User: The target is a bacterial DUF2835 family protein.

Target sequence: MKQFTFRLSLSHDEVMLMYQGHAKRLVVRSEQGLTLELGIEKIRPFVAISGVHGYFRLKTQDDYRFISLERIN

Starting nanobody: EVQLVESGGGLVQPGGSLRLSCAASGFTISSYYMSWVRQAPGKGLEWIGRISKSGSTTYNPSLKSLVTISRDNSKNTLYLQMNSLRAEDTATYYCARNSNSGTVLFYWGQGTTVTVSS

Predicted starting complex, target first:
Amino acid sequence: MKQFTFRLSLSHDEVMLMYQGHAKRLVVRSEQGLTLELGIEKIRPFVAISGVHGYFRLKTQDDYRFISLERIN
Amino acid sequence: EVQLVESGGGLVQPGGSLRLSCAASGFTISSYYMSWVRQAPGKGLEWIGRISKSGSTTYNPSLKSLVTISRDNSKNTLYLQMNSLRAEDTATYYCARNSNSGTVLFYWGQGTTVTVSS
């Protein structure tokens, strides 16, 4: 199992662009040095009125298959 | 509409240098963080570096001796200079516009392919 942490901050307007299909790829840099592409569906549970904001932990299997995404604050 | 078009890729010999361009339209490049990212065949994404709104650059520590990011605001164009290229630098190179916060690479070009081969 591998873990990756990163801060993610998208404004309300940027989330609207995501819902409208204008965003093409959502990619973050993890603190562990790996660059990660996130499926839009993975962040959808964290969408609030002000957008998506937080510090997140991604867990994957050793071959990088998705296990979970949690906001840790 | 936001568009990013990379160019300048091609075949280059080991030890060579290459400058890639990313022409932006639909926005002003100095209003956003801009990034370069690459992907070698069969591999994951590798972040190369970014340029801030003010023009400050930050690089992947493993690549920073080999690359330089710059921009020409009058041409709305981002550049990646690469030196001392090796076979392992063979990849598709993408430019991207970051989110307003800088935490997400949000808009992407189609990529330009660099092949380093004798």
């Amino acid at each position: 199992m591998k873990q990756f942490t990163f801060r993610l901050s998208l404004s309300h307007d940027e989330v609207m662009l995501m819902y409208q299909g204008h965003a093409k790829r959502l990619v973050v840099r993890s603190e562990q040095g790996l660059t990660l592409e996130l499926g839009i569906e993975k962040i959808r549970p964290f969408v609030a009125i002000s957008g998506v904001h937080g510090y997140f932990r991604l867990k994957t299997q050793d071959d990088y298959r998705f296990i979970s995404l949690e906001r840790i604050n | 509409e936001v568009q990013l078009v990379e160019s300048g890729g091609g075949l280059v010999q080991p030890g060579g240098s290459l400058r890639l361009s990313c022409a932006a339209s639909g926005f002003t490049i100095s209003s956003y963080y801009m990034s370069w990212v690459r992907q070698a065949p069969g591999k994951g994404l590798e972040w190369i570096g970014r340029i801030s709104k003010s023009g400050s650059t930050t690089y992947n520590p493993s690549l920073k001796s080999l690359v330089t990011i710059s921009r020409d605001n009058s041409k709305n164009t981002l550049y990646l200079q690469m030196n001392s290229l090796r076979a392992e630098d063979t990849a598709t190179y993408y430019c991207a516009r970051n989110s307003n916060s800088g935490t997400v690479l949000f808009y992407w070009g189609q990529g330009t392919t660099v092949t380093v081969s004798s």

Reply: All structures are modeled, and every statement about binding is a prediction from a computed interface score, not a measurement.

User: What does Y107T do to the nanobody?

Reply: It is expected to reduce affinity, so the starting design remains the parent. Tyr107, in the binder's CDR3 loop, only grazes the target's Leu17 and His22. With threonine, no reliable bound arrangement emerges, which such light contacts do little to explain.

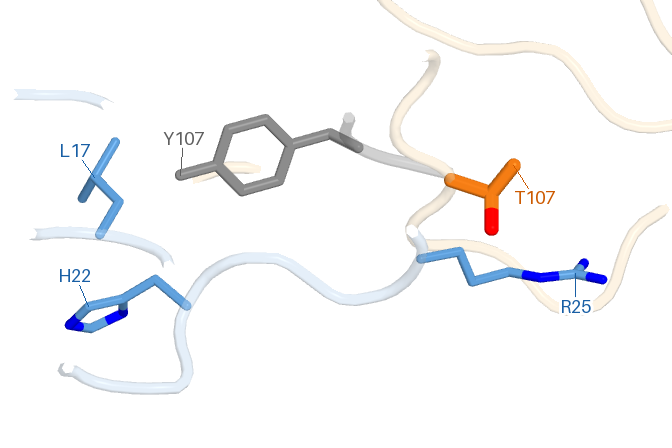
Y107T overlaid on the parent's pose, with the old side chain gray, the new one orange, and target Leu17, His22 and Arg25 blue. Throughout, dashed lines are the polar contacts of just the one model drawn; the discussion ignores those that don't recur across predictions.

User: How about L105F?

Reply: This variant is inferior by the score and is set aside. Leu105 in CDR3 lies against target Val27, and their backbones share a hydrogen bond. The phenylalanine variant cannot be placed confidently, perhaps because a rigid ring fits poorly beside that strand.

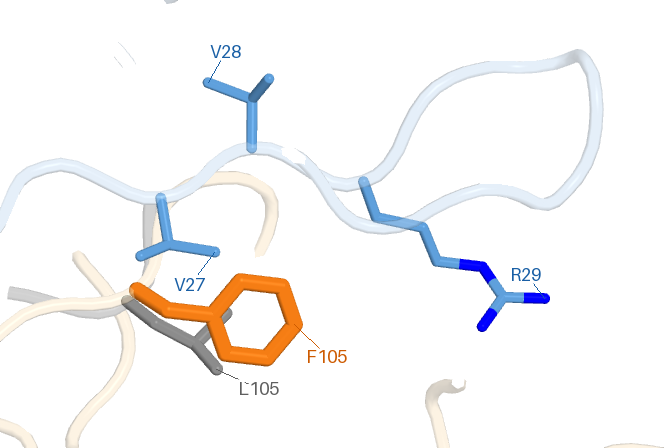
L105F beside target Val27, Val28 and Arg29.

User: And N100E?

Reply: It is expected to enhance affinity and becomes the parent. Like the asparagine, Glu100 in CDR3 rests against target Glu14 and hydrogen-bonds to it through the backbone. It also brings two negative charges close together, normally a cost, so the contacts do not explain the gain.

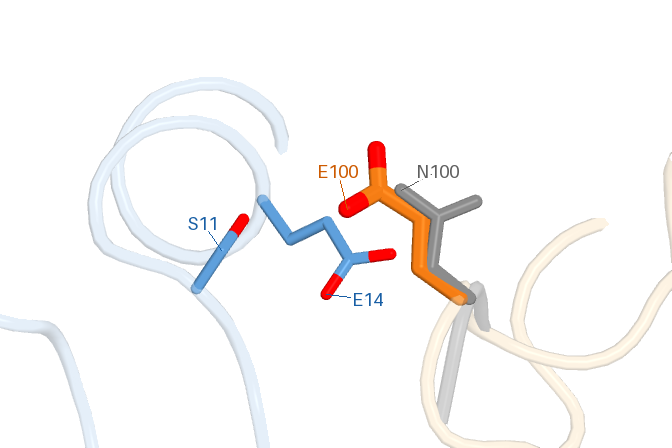
N100E with target Ser11 and Glu14.

User: What happens with F106Y?

Reply: Predicted affinity falls sharply, and the parent stays. Phe106 in CDR3 nestles among target Leu10, Glu14, Leu17 and Ala23, whereas tyrosine yields no dependable complex. Its added hydroxyl may be hard to accommodate in this largely nonpolar patch.

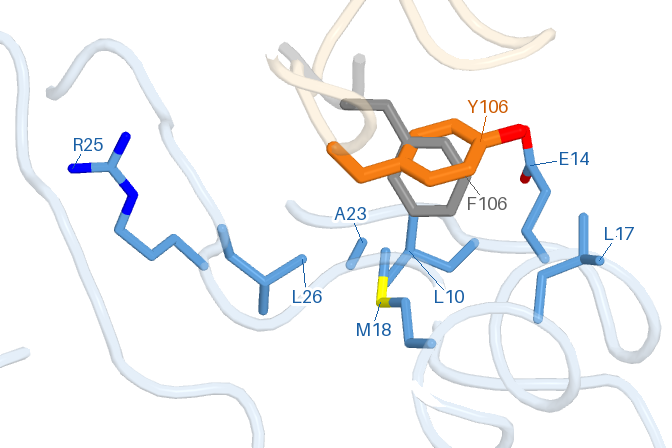
F106Y amid target Leu10, Glu14, Leu17, Met18 and Ala23.

User: What about L105M?

Reply: This one is far superior by the score and is carried forward. Met105 keeps leucine's backbone hydrogen bond and packing with target Val27 and also reaches Val28, although binder Phe106 loses touch with target Leu17. A flexible, unbranched side chain probably follows this strand more closely.

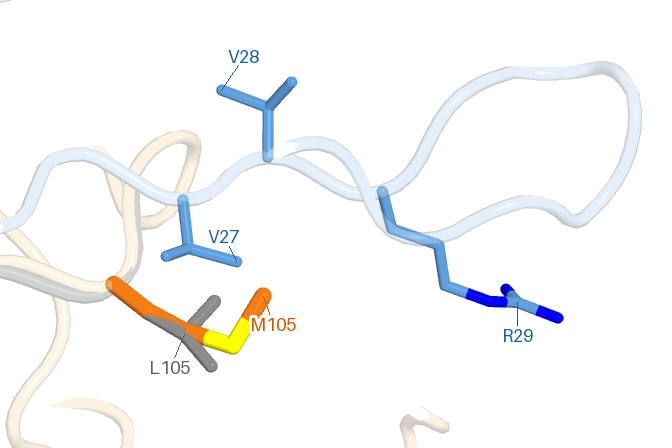
L105M along target Val27, Val28 and Arg29.

User: How does S101T fare?

Reply: It is expected to reduce affinity, so serine stays. Either residue at this CDR3 position touches target Ser9 and hydrogen-bonds to its backbone. The contacts offer no reason why the extra methyl group should hurt.

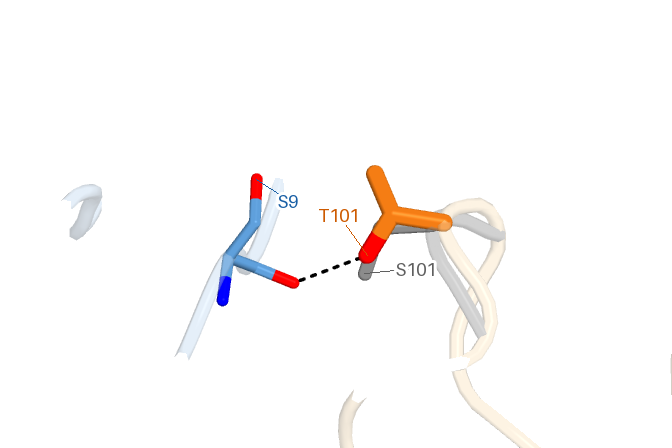
S101T next to target Ser9.

User: And E100H/M105A together?

Reply: By the score, the pair is far inferior and is dropped. The parent's Glu100 meets target Glu14, and its Met105 covers target Val27 and Val28, but the variant has no trustworthy placement. Alanine would give up most of that strand packing, though the effect of histidine cannot be separated out.

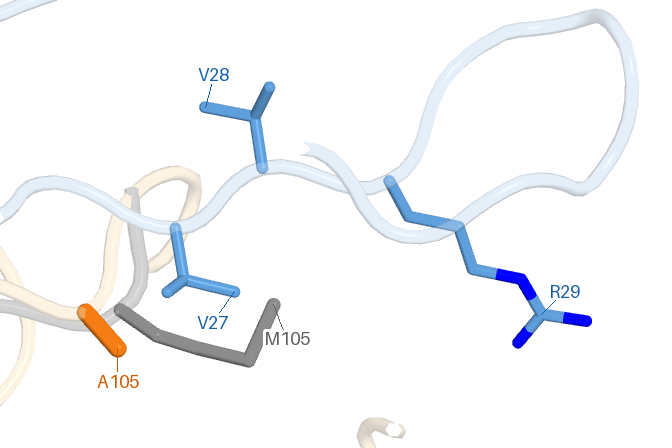
The M105A replacement beside target Val27, Val28 and Arg29.

User: What does M105V/F106I do?

Reply: A large loss of affinity is expected, leaving the parent unchanged. Binder Met105 lies along target Val27 and Val28, while binder Phe106 contacts target Leu10, Glu14, Ala23 and Leu26. The variant's binding geometry is uncertain. Both new side chains branch next to the backbone and might crowd this stretch, but neither can be singled out here.

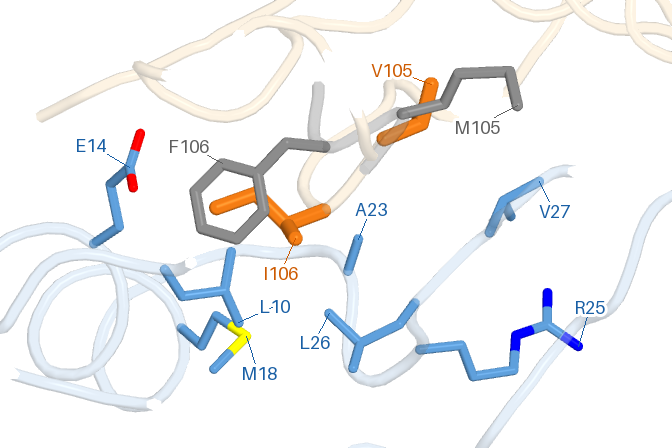
M105V/F106I with target Leu10, Glu14, Ala23, Leu26 and Val27.

User: How about T103Y/M105F?

Reply: It is far inferior by the score and is not kept. Thr103 in CDR3 leans on target Arg7 and Leu8 and hydrogen-bonds to the backbone of Ser9. With rings replacing it and binder Met105, the prediction settles on no convincing complex. Phenylalanine at 105 is unfavorable alone in the starting design, so tyrosine's share is unclear.

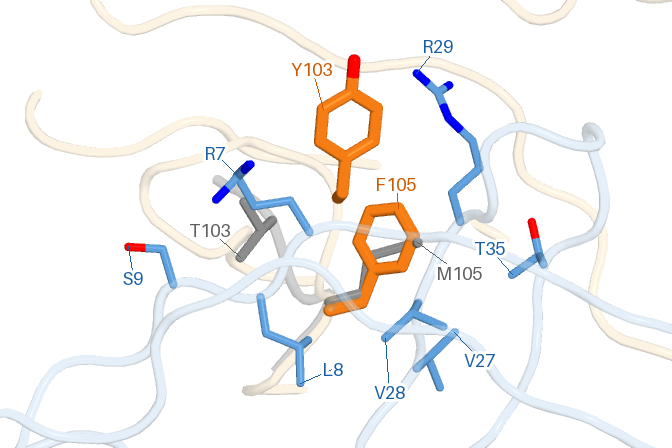
T103Y/M105F near target Arg7, Leu8, Ser9, Val27 and Val28.

User: And V104I/F106L?

Reply: The combination is expected to reduce affinity, so the parent stands. Ile104 in CDR3 keeps valine's contacts with target Leu8, Leu10 and Leu26 and adds Val28. Binder Leu106 gains target Met18 but lacks phenylalanine's contacts with Leu10 and Leu26. Nearby, binder Tyr107 gains target Ala23, while binder Ser101 and Thr103 lose their packing along target Arg7 to Ser9. The loop may sit differently, and either replacement could be responsible.

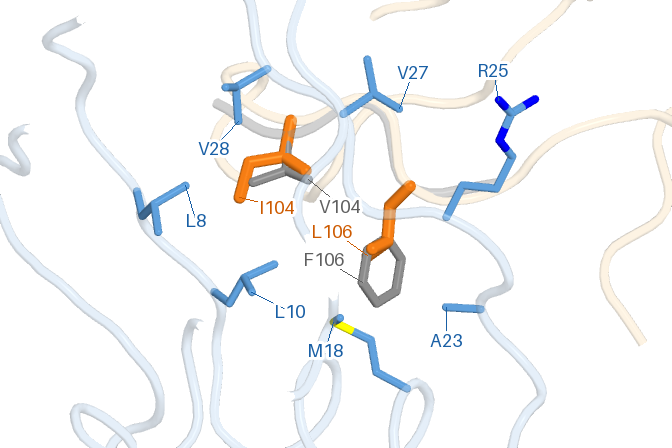
V104I/F106L among target Leu8, Leu10, Met18, Ala23 and Val28.

User: What comes of T58E/Y107M?

Reply: It is superior by the score, and both replacements enter the parent. Thr58 in CDR2 has no stable partner, whereas Glu58 forms a salt bridge with target Arg29. Binder Met107 settles against target His22 and Ala23, where tyrosine only skims the surface. Binder Met105 also reaches target Arg29, and binder Phe106 regains target Leu17, although binder Arg50 now lies near the similarly charged Arg29. This variant alone cannot apportion the credit.

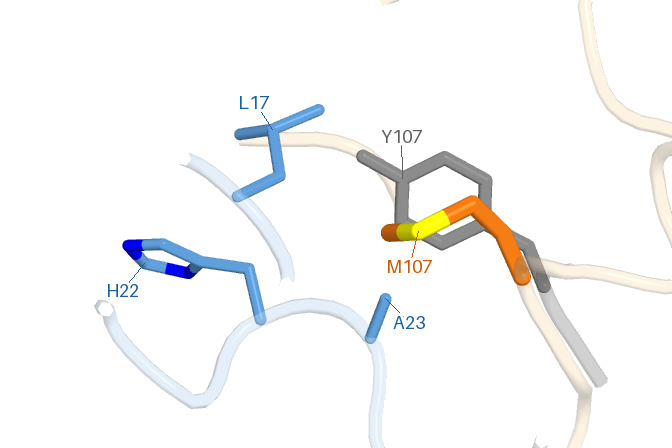
The Y107M replacement beside target Leu17, His22 and Ala23.

User: What about M105V on its own?

Reply: It is expected to reduce affinity greatly, so methionine stays. Valine preserves the backbone hydrogen bond and packing with target Val27 but loses Val28 and Arg29. In the binder's framework, Leu45 also trades target Val27 and Thr35 for Glu37. Backbone pairing is apparently not enough, and side-chain reach seems to matter.

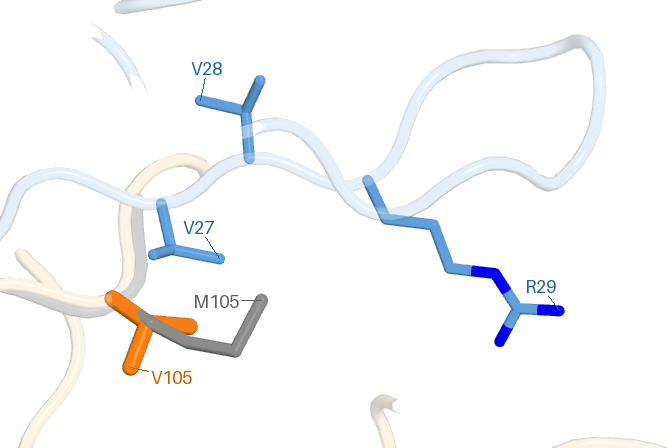
M105V against target Val27, Val28 and Arg29.

User: And E58K?

Reply: Predicted affinity is essentially unchanged, and the parent keeps Glu58. Lysine gives up the salt bridge to target Arg29 and finds no lasting contact, while binder Arg50 and Met105 also cease to engage Arg29. Since reversing the charge is tolerated, the bridge probably adds little overall, pointing to Met107 as the likelier source of the T58E/Y107M gain.

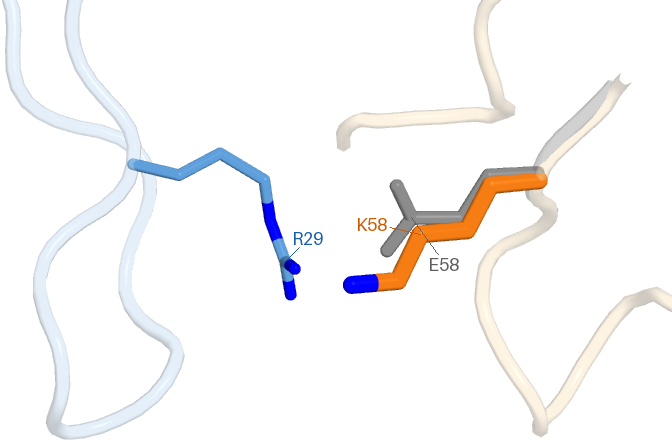
E58K with target Arg29.

User: How does F106P fare?

Reply: The score marks it far inferior, and it is discarded. Binder Phe106 touches target Leu10, Glu14, Leu17, Ala23 and Leu26, while the proline variant cannot be positioned reliably. Proline would fill less of this patch and could distort the backbone beside the hydrogen bond to target Val27.

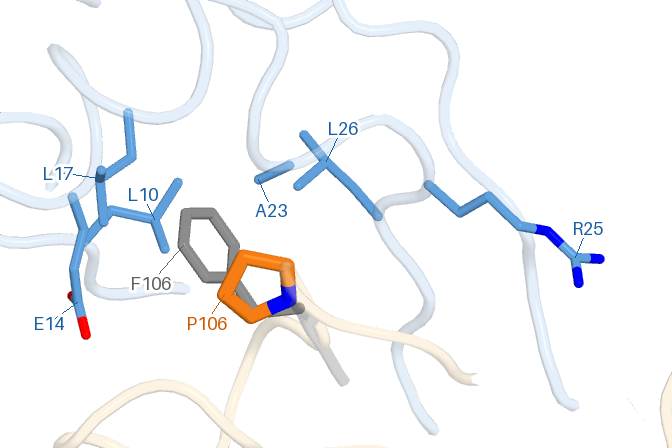
F106P overlaid on the parent's pose, with target Leu10, Glu14, Leu17, Ala23 and Leu26.

User: What does M105L/M107Y do?

Reply: Restoring these starting residues is expected to reduce affinity, so both methionines remain. Leu105 holds target Val27 but not Val28 or Arg29, and Tyr107 merely brushes the target loop at His22 and Ala23. Binder Val104 also loses target Val28, and binder Trp108 loses a hydrogen bond to the backbone of target Arg25. Looser packing is a plausible cause, though the replacements are not separated here.

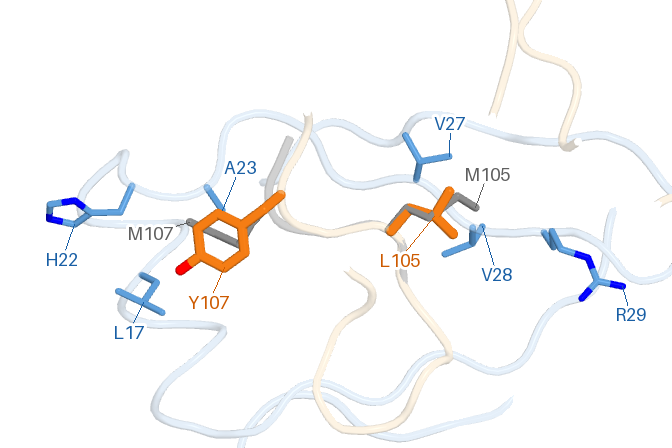
M105L/M107Y near target His22, Ala23, Val27, Val28 and Arg29.

User: And F106L alone?

Reply: It is superior by the score and becomes the parent. Leu106 retains target Leu10, Glu14 and Ala23 and exchanges Leu17 and Leu26 for Met18 in the helix, while binder Val104 loses target Val28. The benefit may therefore come from better shape fit rather than broader contact. This casts suspicion on Ile104 in V104I/F106L, although that variant has a different parent.

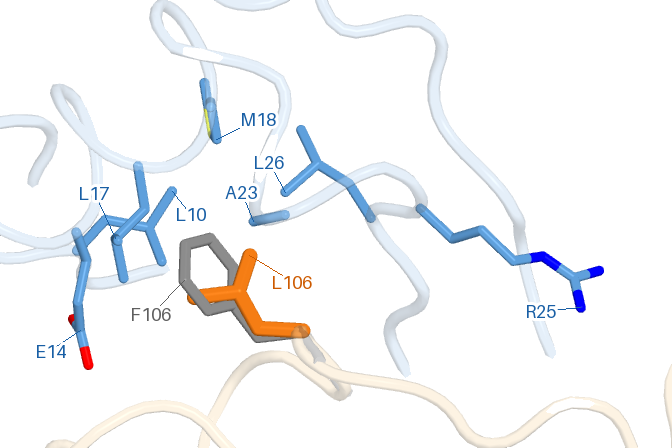
F106L amid target Leu10, Glu14, Leu17, Met18, Ala23 and Leu26.

User: What about M105E?

Reply: It is expected to reduce affinity severely, and the parent is retained. Met105 spans target Val27, Val28 and Arg29, but glutamate gives no credible bound model. It too is unbranched, so the likely problem is placing a charge against the valines, even with an arginine nearby.

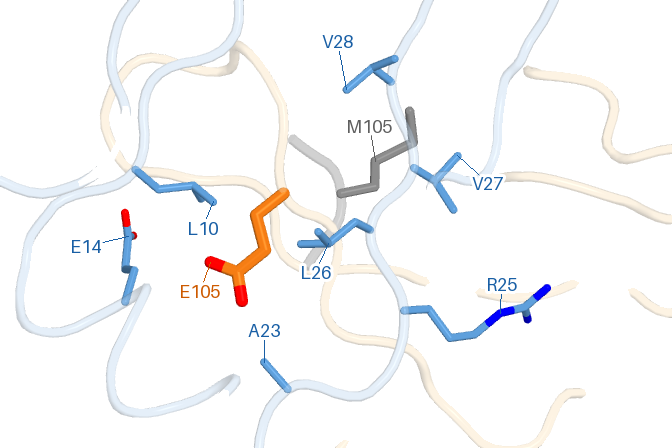
M105E overlaid on the parent's pose, with target Leu26, Val27 and Val28.

User: Which design comes out best, and what does this target want?

Reply: The best carries T58E/N100E/L105M/F106L/Y107M. It is far superior to the start by the score, and its interface is predicted with confidence.

Final sequence: EVQLVESGGGLVQPGGSLRLSCAASGFTISSYYMSWVRQAPGKGLEWIGRISKSGSTEYNPSLKSLVTISRDNSKNTLYLQMNSLRAEDTATYYCARNSESGTVMLMWGQGTTVTVSS

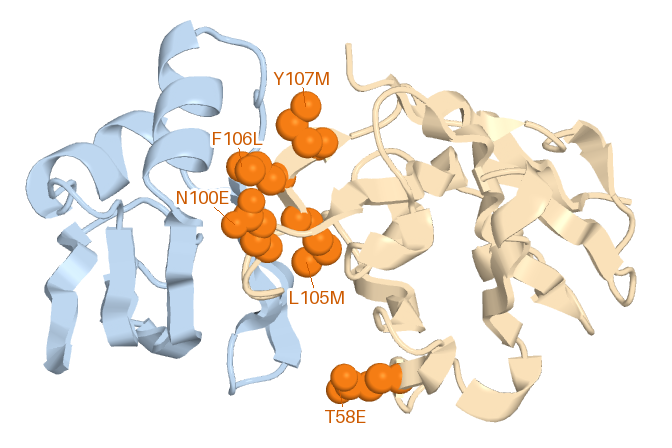
The whole final complex, with the target pale blue, the binder pale orange, and side chains that differ from the start as orange spheres.

The predictions favor a CDR3 that pairs its backbone with target Val27 and surrounds that bond with nonpolar side chains. They prefer long, flexible methionine at binder position 105, leucine at 106 against target Leu10 and the helix, and probably methionine at 107 against target His22 and Ala23. Binder Val104 covers the target's strand leucines, with framework Leu45, Trp47 and Trp108 extending the interface.

Among polar binder positions, the predictions favor glutamate over asparagine at 100 and serine over threonine at 101, for unclear reasons. Ser101 and Thr103 hydrogen-bond to the backbone of target Ser9, while position 58 accepts either charge. The predictions disfavor a short, aromatic or negatively charged side chain at 105, tyrosine or proline at 106, and threonine at 107.